Sequence variation in an antibody Fv designed against a SpoVG family protein

The target is a regulatory protein of the SpoVG family from the Terrabacteria group.

Target sequence: MQITNVRIILIKDDASVLKGIASVIFDDVFLVRDIRIIENEKGMFISMPSKKTAKGIIKNIAHPLNAETRKMMEIEIYKAYDLKKQDLANDNQEKTELN

Starting Fv, with each chain numbered sequentially: VH: EVQLVESGGGLVQPGGSLRLSCAASGFNFSRFDMNWVRQAPGKGLEWVGEIKAKSDGGTTHYAESVKGRFTISRDDSKNSLYLQMNSLKTEDTAVYYCARLNVNKLSAGDPQYRESPWGQGTTVTVSS VL: DIVMTQTPLSLSVTPGQPASISCKSSQSVIDIFGDEKLNWVLQKPGQSPQRLIYEASNRDSGVPDRFSGSGSGTDFTLKISRVEAEDVGVYYCMQTYSNPTFGQGTKLEIK

Predicted structure:
């Protein structure tokens, strides 16, 4: 099982622990959205998409079933996140250079 | 302030030619696809065509109604978009807008696509 | 080409009353990440077009919150909760999934 596409939406609020939202396509055929990229004093981690049940309990609706898959997801998501941050930084530089 | 300013409109005979220009300012022109959209008198908006950013291959795409007659080009060193119109017909009479439509781009959460500017338009009249 | 069909084509509304405009596409405008490439554009009298809504439901900066977009796949709706005099103009839906196409426009007037 391979990740074939990743899309990152950066969160602009620097004060937020939520740094981004990832969407991941597996094997060109299966999409998982709303994977949250979180950074706090304990470090950076991904949080899987979840729903609130009728009893008010938060449950994940999609998640890896083993550590190998979770690690693969982290590697690909963090790589795309870092690239997106670099692209945004470059775009802001180019925008401020316009006369 | 992001701006797009069209020029070059006018009165021309059927079969004639006209070249429109669009001057861009306030953003990094070379990174964006650019589009032409027209509006015939009393009618709705009609997409004319686009030119992709060089980083996306710089290819052009046209509406069927203008294919073979119109050519879109850009000069990134001058922040300018062009529309060369040949073999003009009376049905080409319209206000022509240049616009940044962000075709097949995500605007949500992506600041570079949060703006979708349109120019003020330039009028082309094709009449004998 | 993806055909965009708007209803109604004309709408006359008493100030303060709600308005609703429907847009249907001939095929899905959802990209591979599940985002609807559906936009709403307003052309006020004597002005050039301006985008109001992107990805079906997101308001552009400066657009009042009385405007809301909804829908998915092929069926989309623009709602104005309380119409004001400044809202007059022609509203177009436009898809940016592929080569852009516009609906016919809906002319909003105050009666």
């Amino acid at each position: 099982m391979q990740i074939t596409n990743v899309r990152i939406i950066l969160i602009k609020d620097d004060a937020s622990v939520l740094k981004g939202i990832a969407s991941v396509i597996f094997d060109d055929v299966f999409l998982v959205r709303d994977i949250r990229i979180i950074e706090n004093e304990k470090g950076m981690f991904i949080s899987m998409p979840s729903k609130k049940t009728a009893k008010g309990i938060i449950k994940n609706i999609a998640h890896p079933l083993n550590a190998e898959t979770r690690k693969m997801m982290e590697i690909e998501i963090y790589k795309a996140y870092d690239l997106k941050k670099q692209d945004l930084a470059n775009d802001n530089q180019e925008k401020t250079e316009l006369n | 302030e992001v701006q797009l300013v069209e020029s070059g409109g006018g009165l021309v005979q059927p079969g004639g030619s006209l070249r429109l220009s669009c001057a861009a300012s306030g953003f990094n022109f070379s990174r964006f696809d650019m589009n032409w959209v027209r509006q015939a008198p009393g009618k709705g908006l009609e997409w004319v065509g686009e030119i992709k950013a060089k980083s996306d291959g710089g290819t052009t795409h046209y509406a069927e109604s203008v294919k073979g007659r119109f050519t879109i080009s850009r000069d990134d060193s001058k922040n300018s978009l062009y529309l060369q119109m040949n073999s003009l017909k009376t049905e080409d009479t319209a206000v022509y807008y240049c616009a940044r439509l962000n075709v097949n781009k995500l605007s949500a959460g992506d600041p570079q696509y949060r703006e979708s500017p349109w120019g003020q338009g330039t009028t082309v009249t094709v009449s004998s | 080409d993806i055909v965009m069909t708007q209803t109604p084509l004309s709408l006359s509304v008493t100030p303060g009353q709600p308005a609703s405009i429907s847009c249907k596409s001939s095929q899905s405008v959802i990209d591979i990440f599940g985002d609807e490439k559906l936009n709403w554009v307003l052309q006020k009298p004597g002005q050039s077009p301006q985008r109001l809504i992107y990805e079906a439901s997101n308001r552009d900066s400066g657009v009042p919150d009385r405007f809301s977009g909804s829908g998915s796949g092929t069926d989309f709706t623009l709602k104005i909760s309380r119409v004001e005099a400044e809202d007059v103009g022609v509203y177009y839906c436009m898809q940016t999934y592929s080569n852009p196409t516009f609906g016919q426009g809906t002319k909003l007037e105050i009666k």

All structures described here are predictions, and the effects of mutation are computed from their interfaces rather than measured.

The first trial combines H:S30→R in CDR-H1 with H:K105→L and H:L106→E in CDR-H3 (H: and L: denote the antibody's heavy and light chains, and target residues have no prefix). The starting Fv cannot be placed reliably on the target, so the old residues have no assignable contacts. Predicted affinity increases, and the triple mutant becomes the current lead. H:R30 forms a salt bridge with the helical residue E94, H:E106 rests against R7 on a strand, and H:L105 grazes I8 and I9. This comparison cannot apportion the gain among the three mutations.

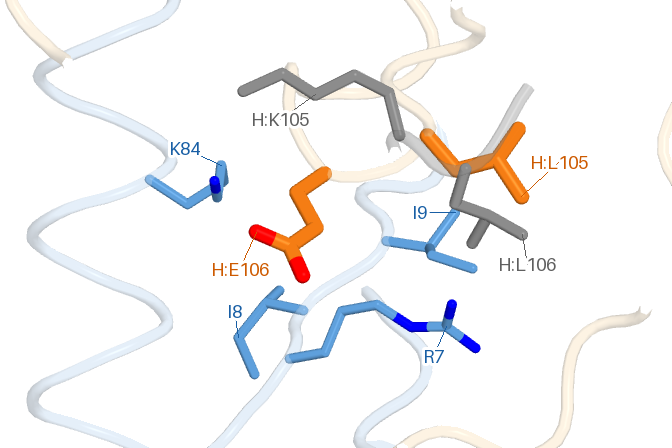
H:L106→E and H:K105→L are shown near R7, I8, I9 and K84, with the old binder laid onto the new pose, old side chains in gray, new ones in orange and target residues in blue. These views use one predicted model apiece and draw its polar contacts as dashes; some don't hold up in repeat predictions, and the text doesn't count them.

L:G34→A adds a methyl group to a CDR-L1 glycine that lightly touches L31 and R33. The modelled interaction is essentially unchanged, and the glycine is retained. Alanine makes the same marginal contacts, suggesting that the methyl fits but finds little to do.

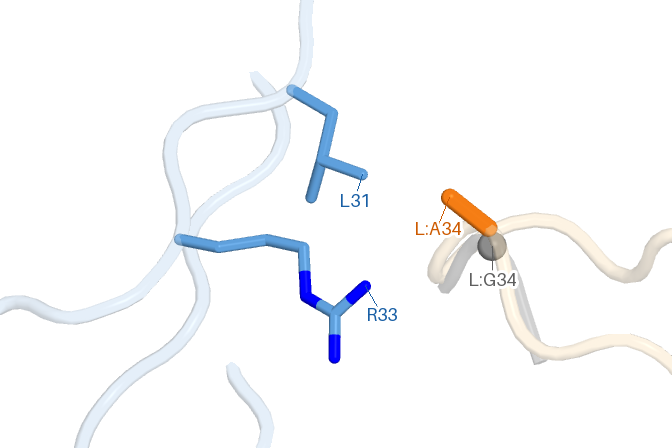
L:G34→A is shown beside L31 and R33.

In CDR-H3, H:S107→T replaces a serine that only brushes K84. The mutation is computed to be favorable and enters the current lead. Threonine lies against K12, and the neighboring H:E106 gains a main-chain hydrogen bond with the backbone of L10. Because β-branched residues favor extended conformations, threonine may help align the loop with the target strand while also adding packing surface.

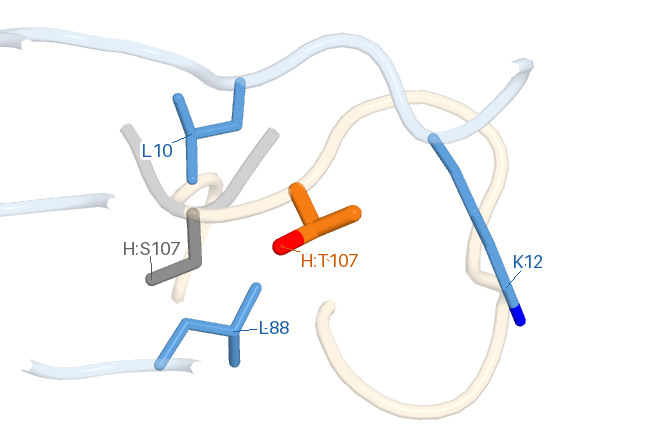
H:S107→T is shown with L10, K12 and L88, with the old binder laid onto the new pose.

The next trial introduces H:R30→D, H:Y113→F and L:I32→V. In the current lead, H:R30 forms salt bridges with D91 and E94, H:Y113 in CDR-H3 just reaches L88, and L:I32 in CDR-L1 sits against I25. Predicted affinity decreases sharply, and no reliable binding mode remains. Placing aspartate opposite two acidic residues is a plausible cause, although its effect cannot be separated from the lost hydroxyl or the shorter side chain facing I25.

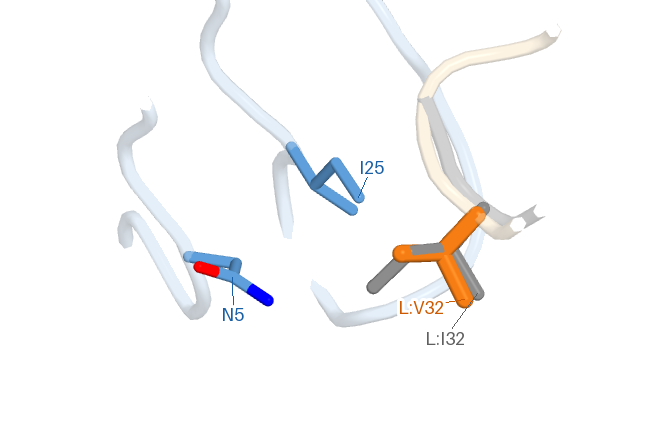
L:I32→V is shown with N5 and I25.

H:E106→R is paired with H:Y113→L. The glutamate bonds to L10 through its backbone and forms a salt bridge with K84, whereas the tyrosine has only its slight contact with L88. The pair is computed to be strongly unfavorable, leaving the position of the Fv uncertain. Reversing the charge beside K84 probably turns attraction into repulsion, but removal of the aromatic ring may also matter.

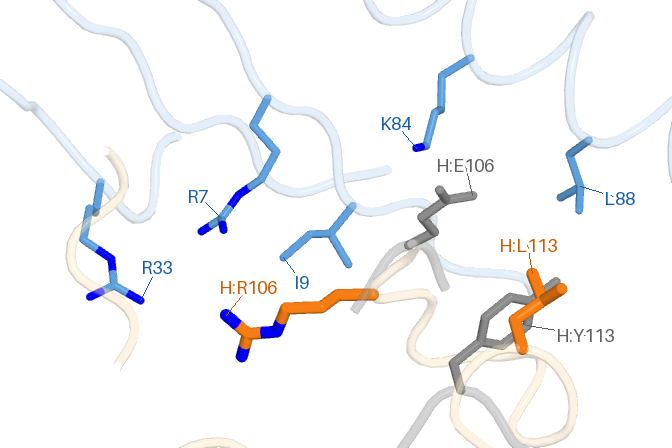
H:E106→R and H:Y113→L are shown with R7, I9, R33, K84 and L88.

L:F33→P alters a CDR-L1 residue whose ring lies across N5, R7, S23 and I25 on the target's strands. The modelled interaction gets much weaker, and the complex loses its defined arrangement. Proline cannot cover the same surface and also restricts the backbone, so both lost packing and a distorted loop are reasonable explanations.

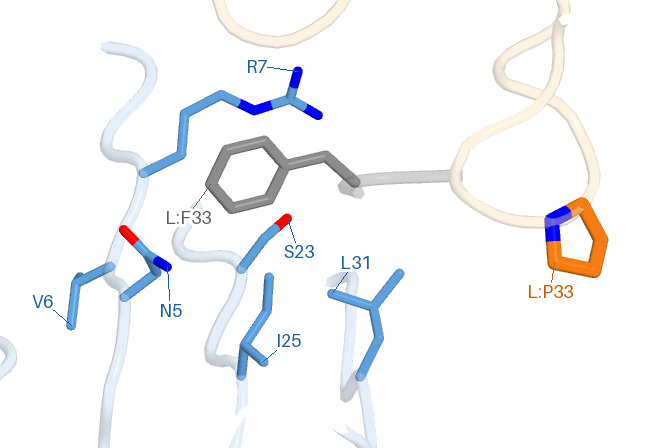
L:F33→P is shown near N5, R7, S23 and I25, with the variant laid onto the earlier design's pose.

H:R31→F exchanges a CDR-H1 arginine that forms salt bridges with D87 and D91 and lies along the latter. A large decrease in predicted affinity follows, with no dependable pose from which to read new contacts. Phenylalanine supplies bulk without charge, which suggests that this acidic stretch of helix needs a polar, probably cationic, partner.

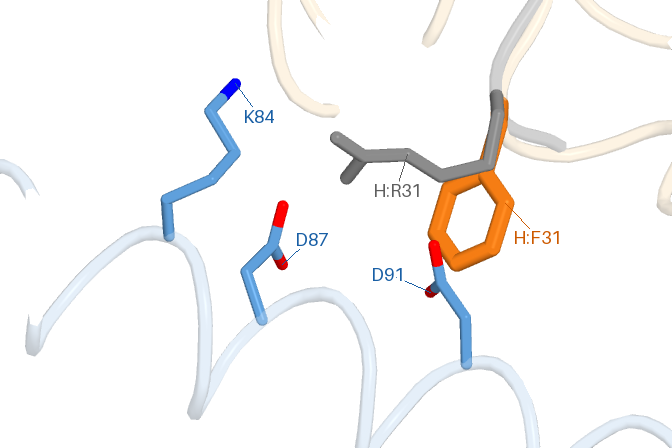
H:R31→F is shown with K84, D87 and D91, with the variant laid onto the earlier design's pose.

Another trial combines H:N28→W, L:F33→L and L:D35→N. H:N28 in CDR-H1 skims D91 and K95, L:F33 covers its patch of strand residues, and L:D35 in CDR-L1 forms salt bridges with R7 and R33. The combination is computed to be highly unfavorable, and the Fv again lacks a well-defined placement. Shrinking the aromatic residue and neutralizing the aspartate could each undermine the light chain's contacts, while the bulky tryptophan may carry a cost of its own.

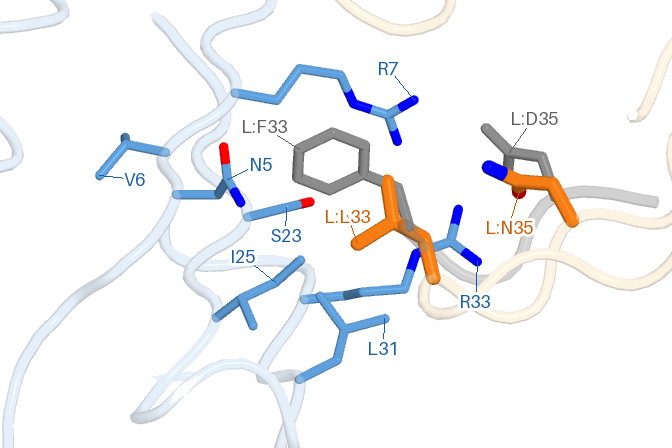
L:F33→L and L:D35→N are shown near N5, R7, S23, I25 and R33, with the variant laid onto the earlier design's pose.

H:L105→K restores the starting residue at a position where leucine now rests on I9. Predicted affinity increases greatly, and lysine is carried forward in the current lead. It lies against both R7 and I9, although H:T107 loses its contact with K12. The gain comes despite the proximity of two positive charges. One interpretation is that lysine's long, flexible hydrocarbon stem follows the strand surface well enough to outweigh repulsion from R7.

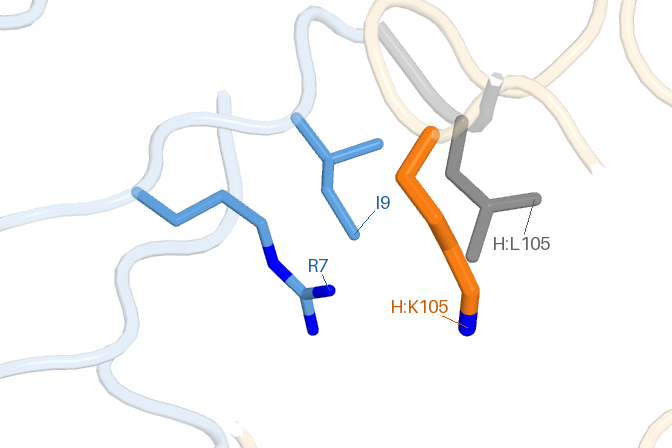
H:L105→K is shown with R7 and I9.

H:N28→T, H:K105→Y and H:A108→L are then tested together. H:N28 now forms a hydrogen bond with D91, H:K105 contacts R7 and I9, and H:A108 in CDR-H3 pairs its backbone with those of L10 and K12. The modelled interaction gets weaker, so the set is not adopted. Tyrosine still covers R7 and I9, and leucine keeps the backbone bonds while adding contact with I11, but threonine has no persistent partner. Losing the bond to D91 may outweigh the added packing, although no mutation is isolated here.

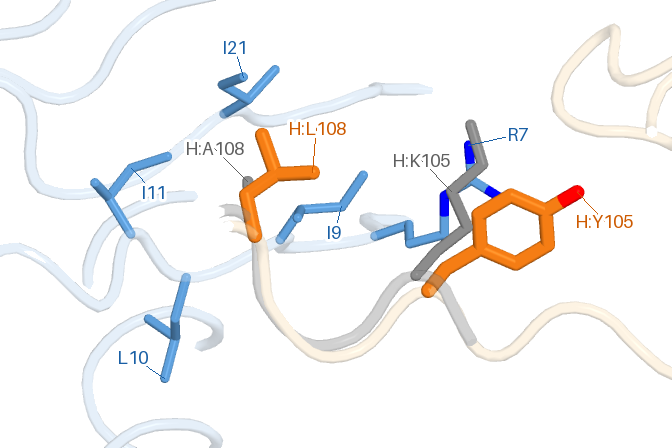
H:A108→L and H:K105→Y are shown with R7, I9, L10, I11 and I21.

H:R31→E reverses the charge of an arginine that, in the current lead, forms a salt bridge with D87, leans on L88 and D91, and sits close to K84. Predicted affinity falls steeply, and the variant cannot be positioned with confidence. Any attraction to K84 is presumably outweighed by repulsion from D87 and D91. Together with the phenylalanine result, this points to a preference for positive charge here.

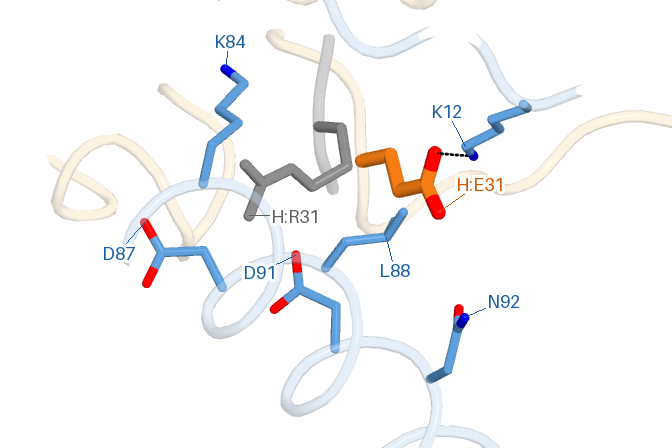
H:R31→E is shown near K84, D87, L88 and D91.

At the adjacent position, H:R30→Y removes an arginine that lies against D91 and forms a salt bridge with it. The modelled interaction becomes far weaker. Tyrosine still touches D91 and forms a hydrogen bond with it, but the bond between H:N28 and D91 disappears. The rigid ring may disturb how CDR-H1 gathers around this aspartate, in addition to removing a charge pair.

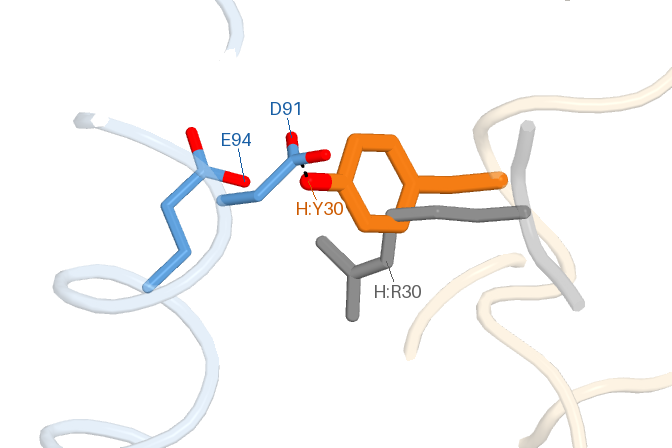
H:R30→Y is shown with D91 and E94.

H:E106→D shortens the acidic residue that pairs with the L10 backbone and bridges to K84 while lying near the like-charged D87. Predicted affinity is about the same, and glutamate stays. Aspartate preserves the backbone bond and salt bridge and adds contact with L88, while H:T107 regains K12. Either acid appears able to serve K84, and the extra contacts bring no evident benefit.

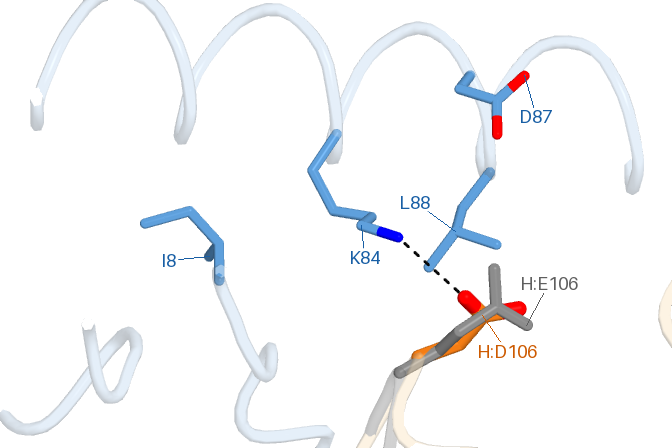
H:E106→D is shown with I8, K84, D87 and L88.

The following trial introduces two tyrosines, H:N28→Y and H:D110→Y. The asparagine bonds to D91, and the CDR-H3 aspartate lies against K12 in a salt bridge. Together the mutations are computed to be very unfavorable. H:Y28 makes no lasting contact, H:Y110 touches K12 and L88 without the charge pairing, and H:R30 no longer rests against D91. H:E106 gains packing with K84, and the like-charge approaches at H:K105 and H:E106 disappear, but these changes apparently do not compensate for the lost polar bonds.

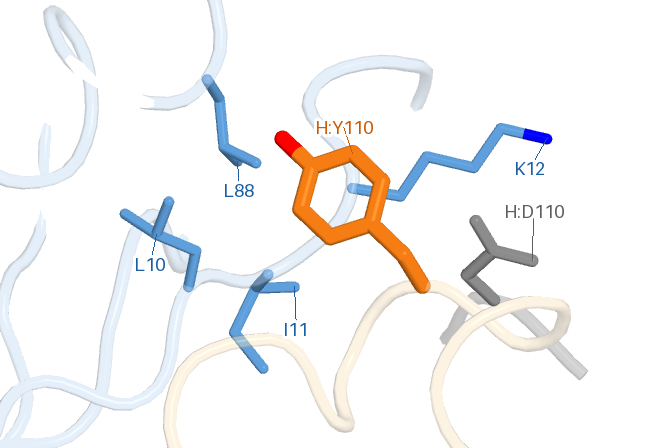
H:D110→Y is shown with L10, I11, K12 and L88.

H:R30→S returns to the starting serine in place of the arginine that lies against D91 in a salt bridge. There is little change in the modelled interaction, and the current lead keeps arginine. Serine forms a hydrogen bond with D91. The salt bridge therefore seems dispensable, and the tyrosine penalty more likely reflects shape than lost charge. With the result at H:105, this also implicates H:L106→E in the first trial's gain, though only indirectly, since the backgrounds differ.

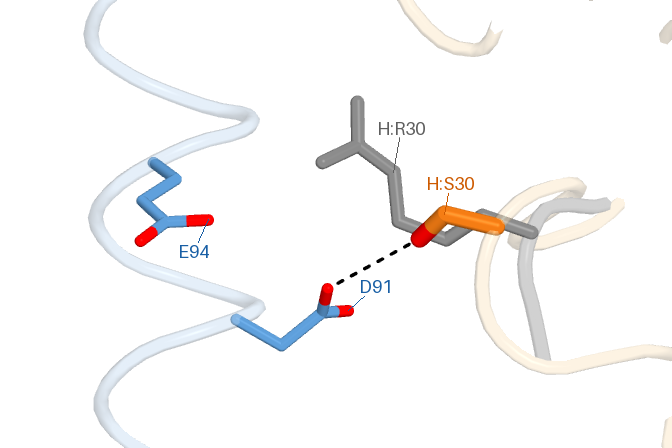
H:R30→S is shown with D91 and E94.

H:N28→E substitutes an acid for the amide that bonds to D91. Predicted affinity decreases. Glutamate makes only glancing contact with N92, and H:K105 loses its packing against I9. A charged carboxylate cannot donate the hydrogen bond and is probably repelled by D91, so this single mutation supports a role for the asparagine itself.

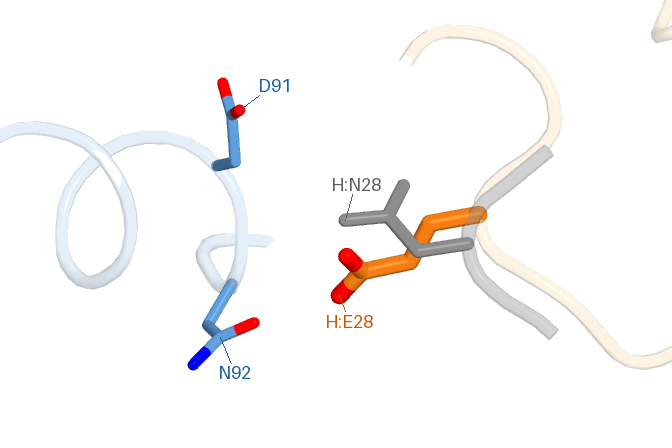
H:N28→E is shown with D91 and N92.

H:K105→D and H:E106→Y change two neighbors in CDR-H3. The lysine lies along R7 and I9, while the glutamate bonds to the L10 backbone and forms a salt bridge with K84, close to D87. Predicted affinity decreases markedly, and the pair is set aside. Aspartate forms a salt bridge with R7 and still touches I9. Tyrosine keeps the L10 bond and lies against K84, D87 and L88, with hydrogen bonds to their backbone. Elsewhere, H:T107 gains a bond to the L10 backbone, but H:R30 stops resting on D91 and L:G34 loses its main-chain bond to R33. The many new contacts do not account for the result; the lost K84 salt bridge or displacement of the other loops may be responsible.

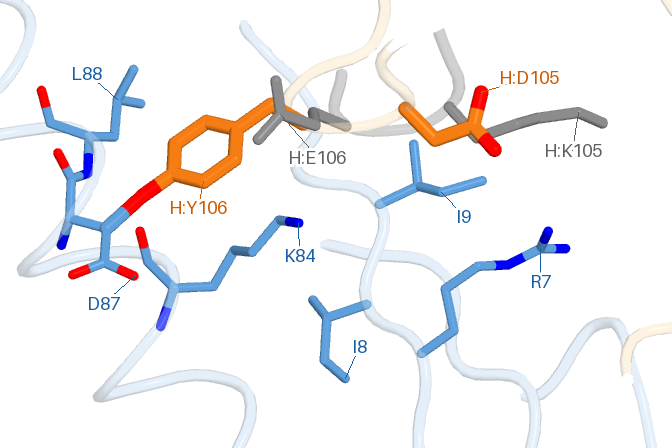
H:E106→Y and H:K105→D are shown with R7, I9, K84, D87 and L88.

H:A53→S in CDR-H2 is combined with H:T107→V. The alanine has no consistent contact with the target, and the threonine only grazes I9, L10 and L88. The modelled interaction gets stronger, and both mutations enter the current lead. Valine settles against K12, whereas serine still lacks a steady partner. A nonpolar, β-branched side chain plausibly suits the hydrocarbon portion of K12, but an indirect contribution from H:S53 cannot be excluded.

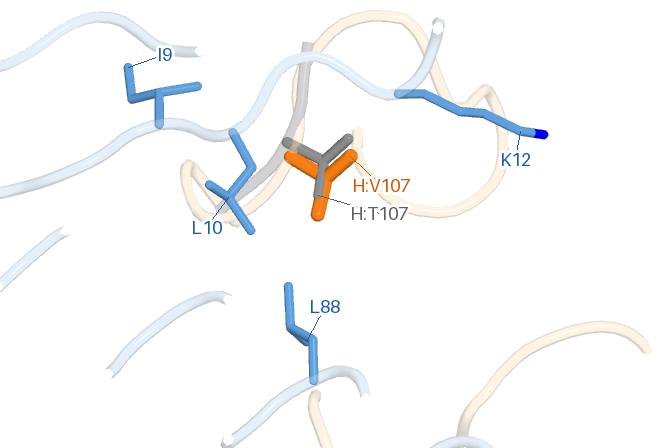
H:T107→V is shown with I9, L10, K12 and L88.

This last variant ranks highest in the series. It differs from the starting Fv by H:S30→R, H:A53→S, H:L106→E and H:S107→V, and has far higher predicted affinity and a confidently modelled interface.

Final Fv: VH: EVQLVESGGGLVQPGGSLRLSCAASGFNFRRFDMNWVRQAPGKGLEWVGEIKSKSDGGTTHYAESVKGRFTISRDDSKNSLYLQMNSLKTEDTAVYYCARLNVNKEVAGDPQYRESPWGQGTTVTVSS VL: DIVMTQTPLSLSVTPGQPASISCKSSQSVIDIFGDEKLNWVLQKPGQSPQRLIYEASNRDSGVPDRFSGSGSGTDFTLKISRVEAEDVGVYYCMQTYSNPTFGQGTKLEIK

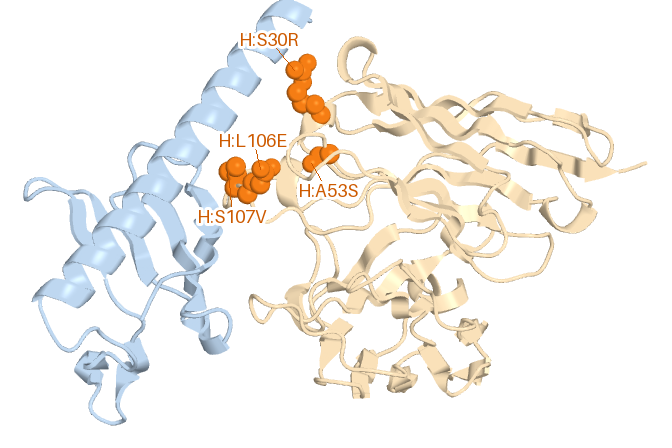
The whole final complex is shown with the target in pale blue, the Fv in pale orange and the side chains that differ from the start as orange spheres.

The predictions favor a binder that engages the target's strands and helix with three loops. CDR-H3 pairs its backbone with L10 and K12 through H:106 and H:108. It fares best with lysine at H:105 across R7 and I9, either acid at H:106 opposite K84, and a β-branched residue such as valine at H:107 against K12. CDR-H1 meets the acidic helix at D87 and D91, where the models prefer arginine at H:31 and the hydrogen-bonding asparagine at H:28, and accept arginine or serine at H:30. CDR-L1 covers N5, R7, S23 and I25 with the aromatic ring of L:F33. Isoleucine at L:32 against I25, aspartate at L:35 facing R7 and R33, and aspartate at H:110 beside K12 also appear worth keeping, although each is tested only in combination.

The predictions disfavor acidic or aromatic residues at H:28, H:30 and H:31, proline at L:33, leucine in place of H:K105, and combinations that remove the acid from H:106. Additional contacts alone are a poor guide, since several variants gain packing while their modelled interaction gets weaker.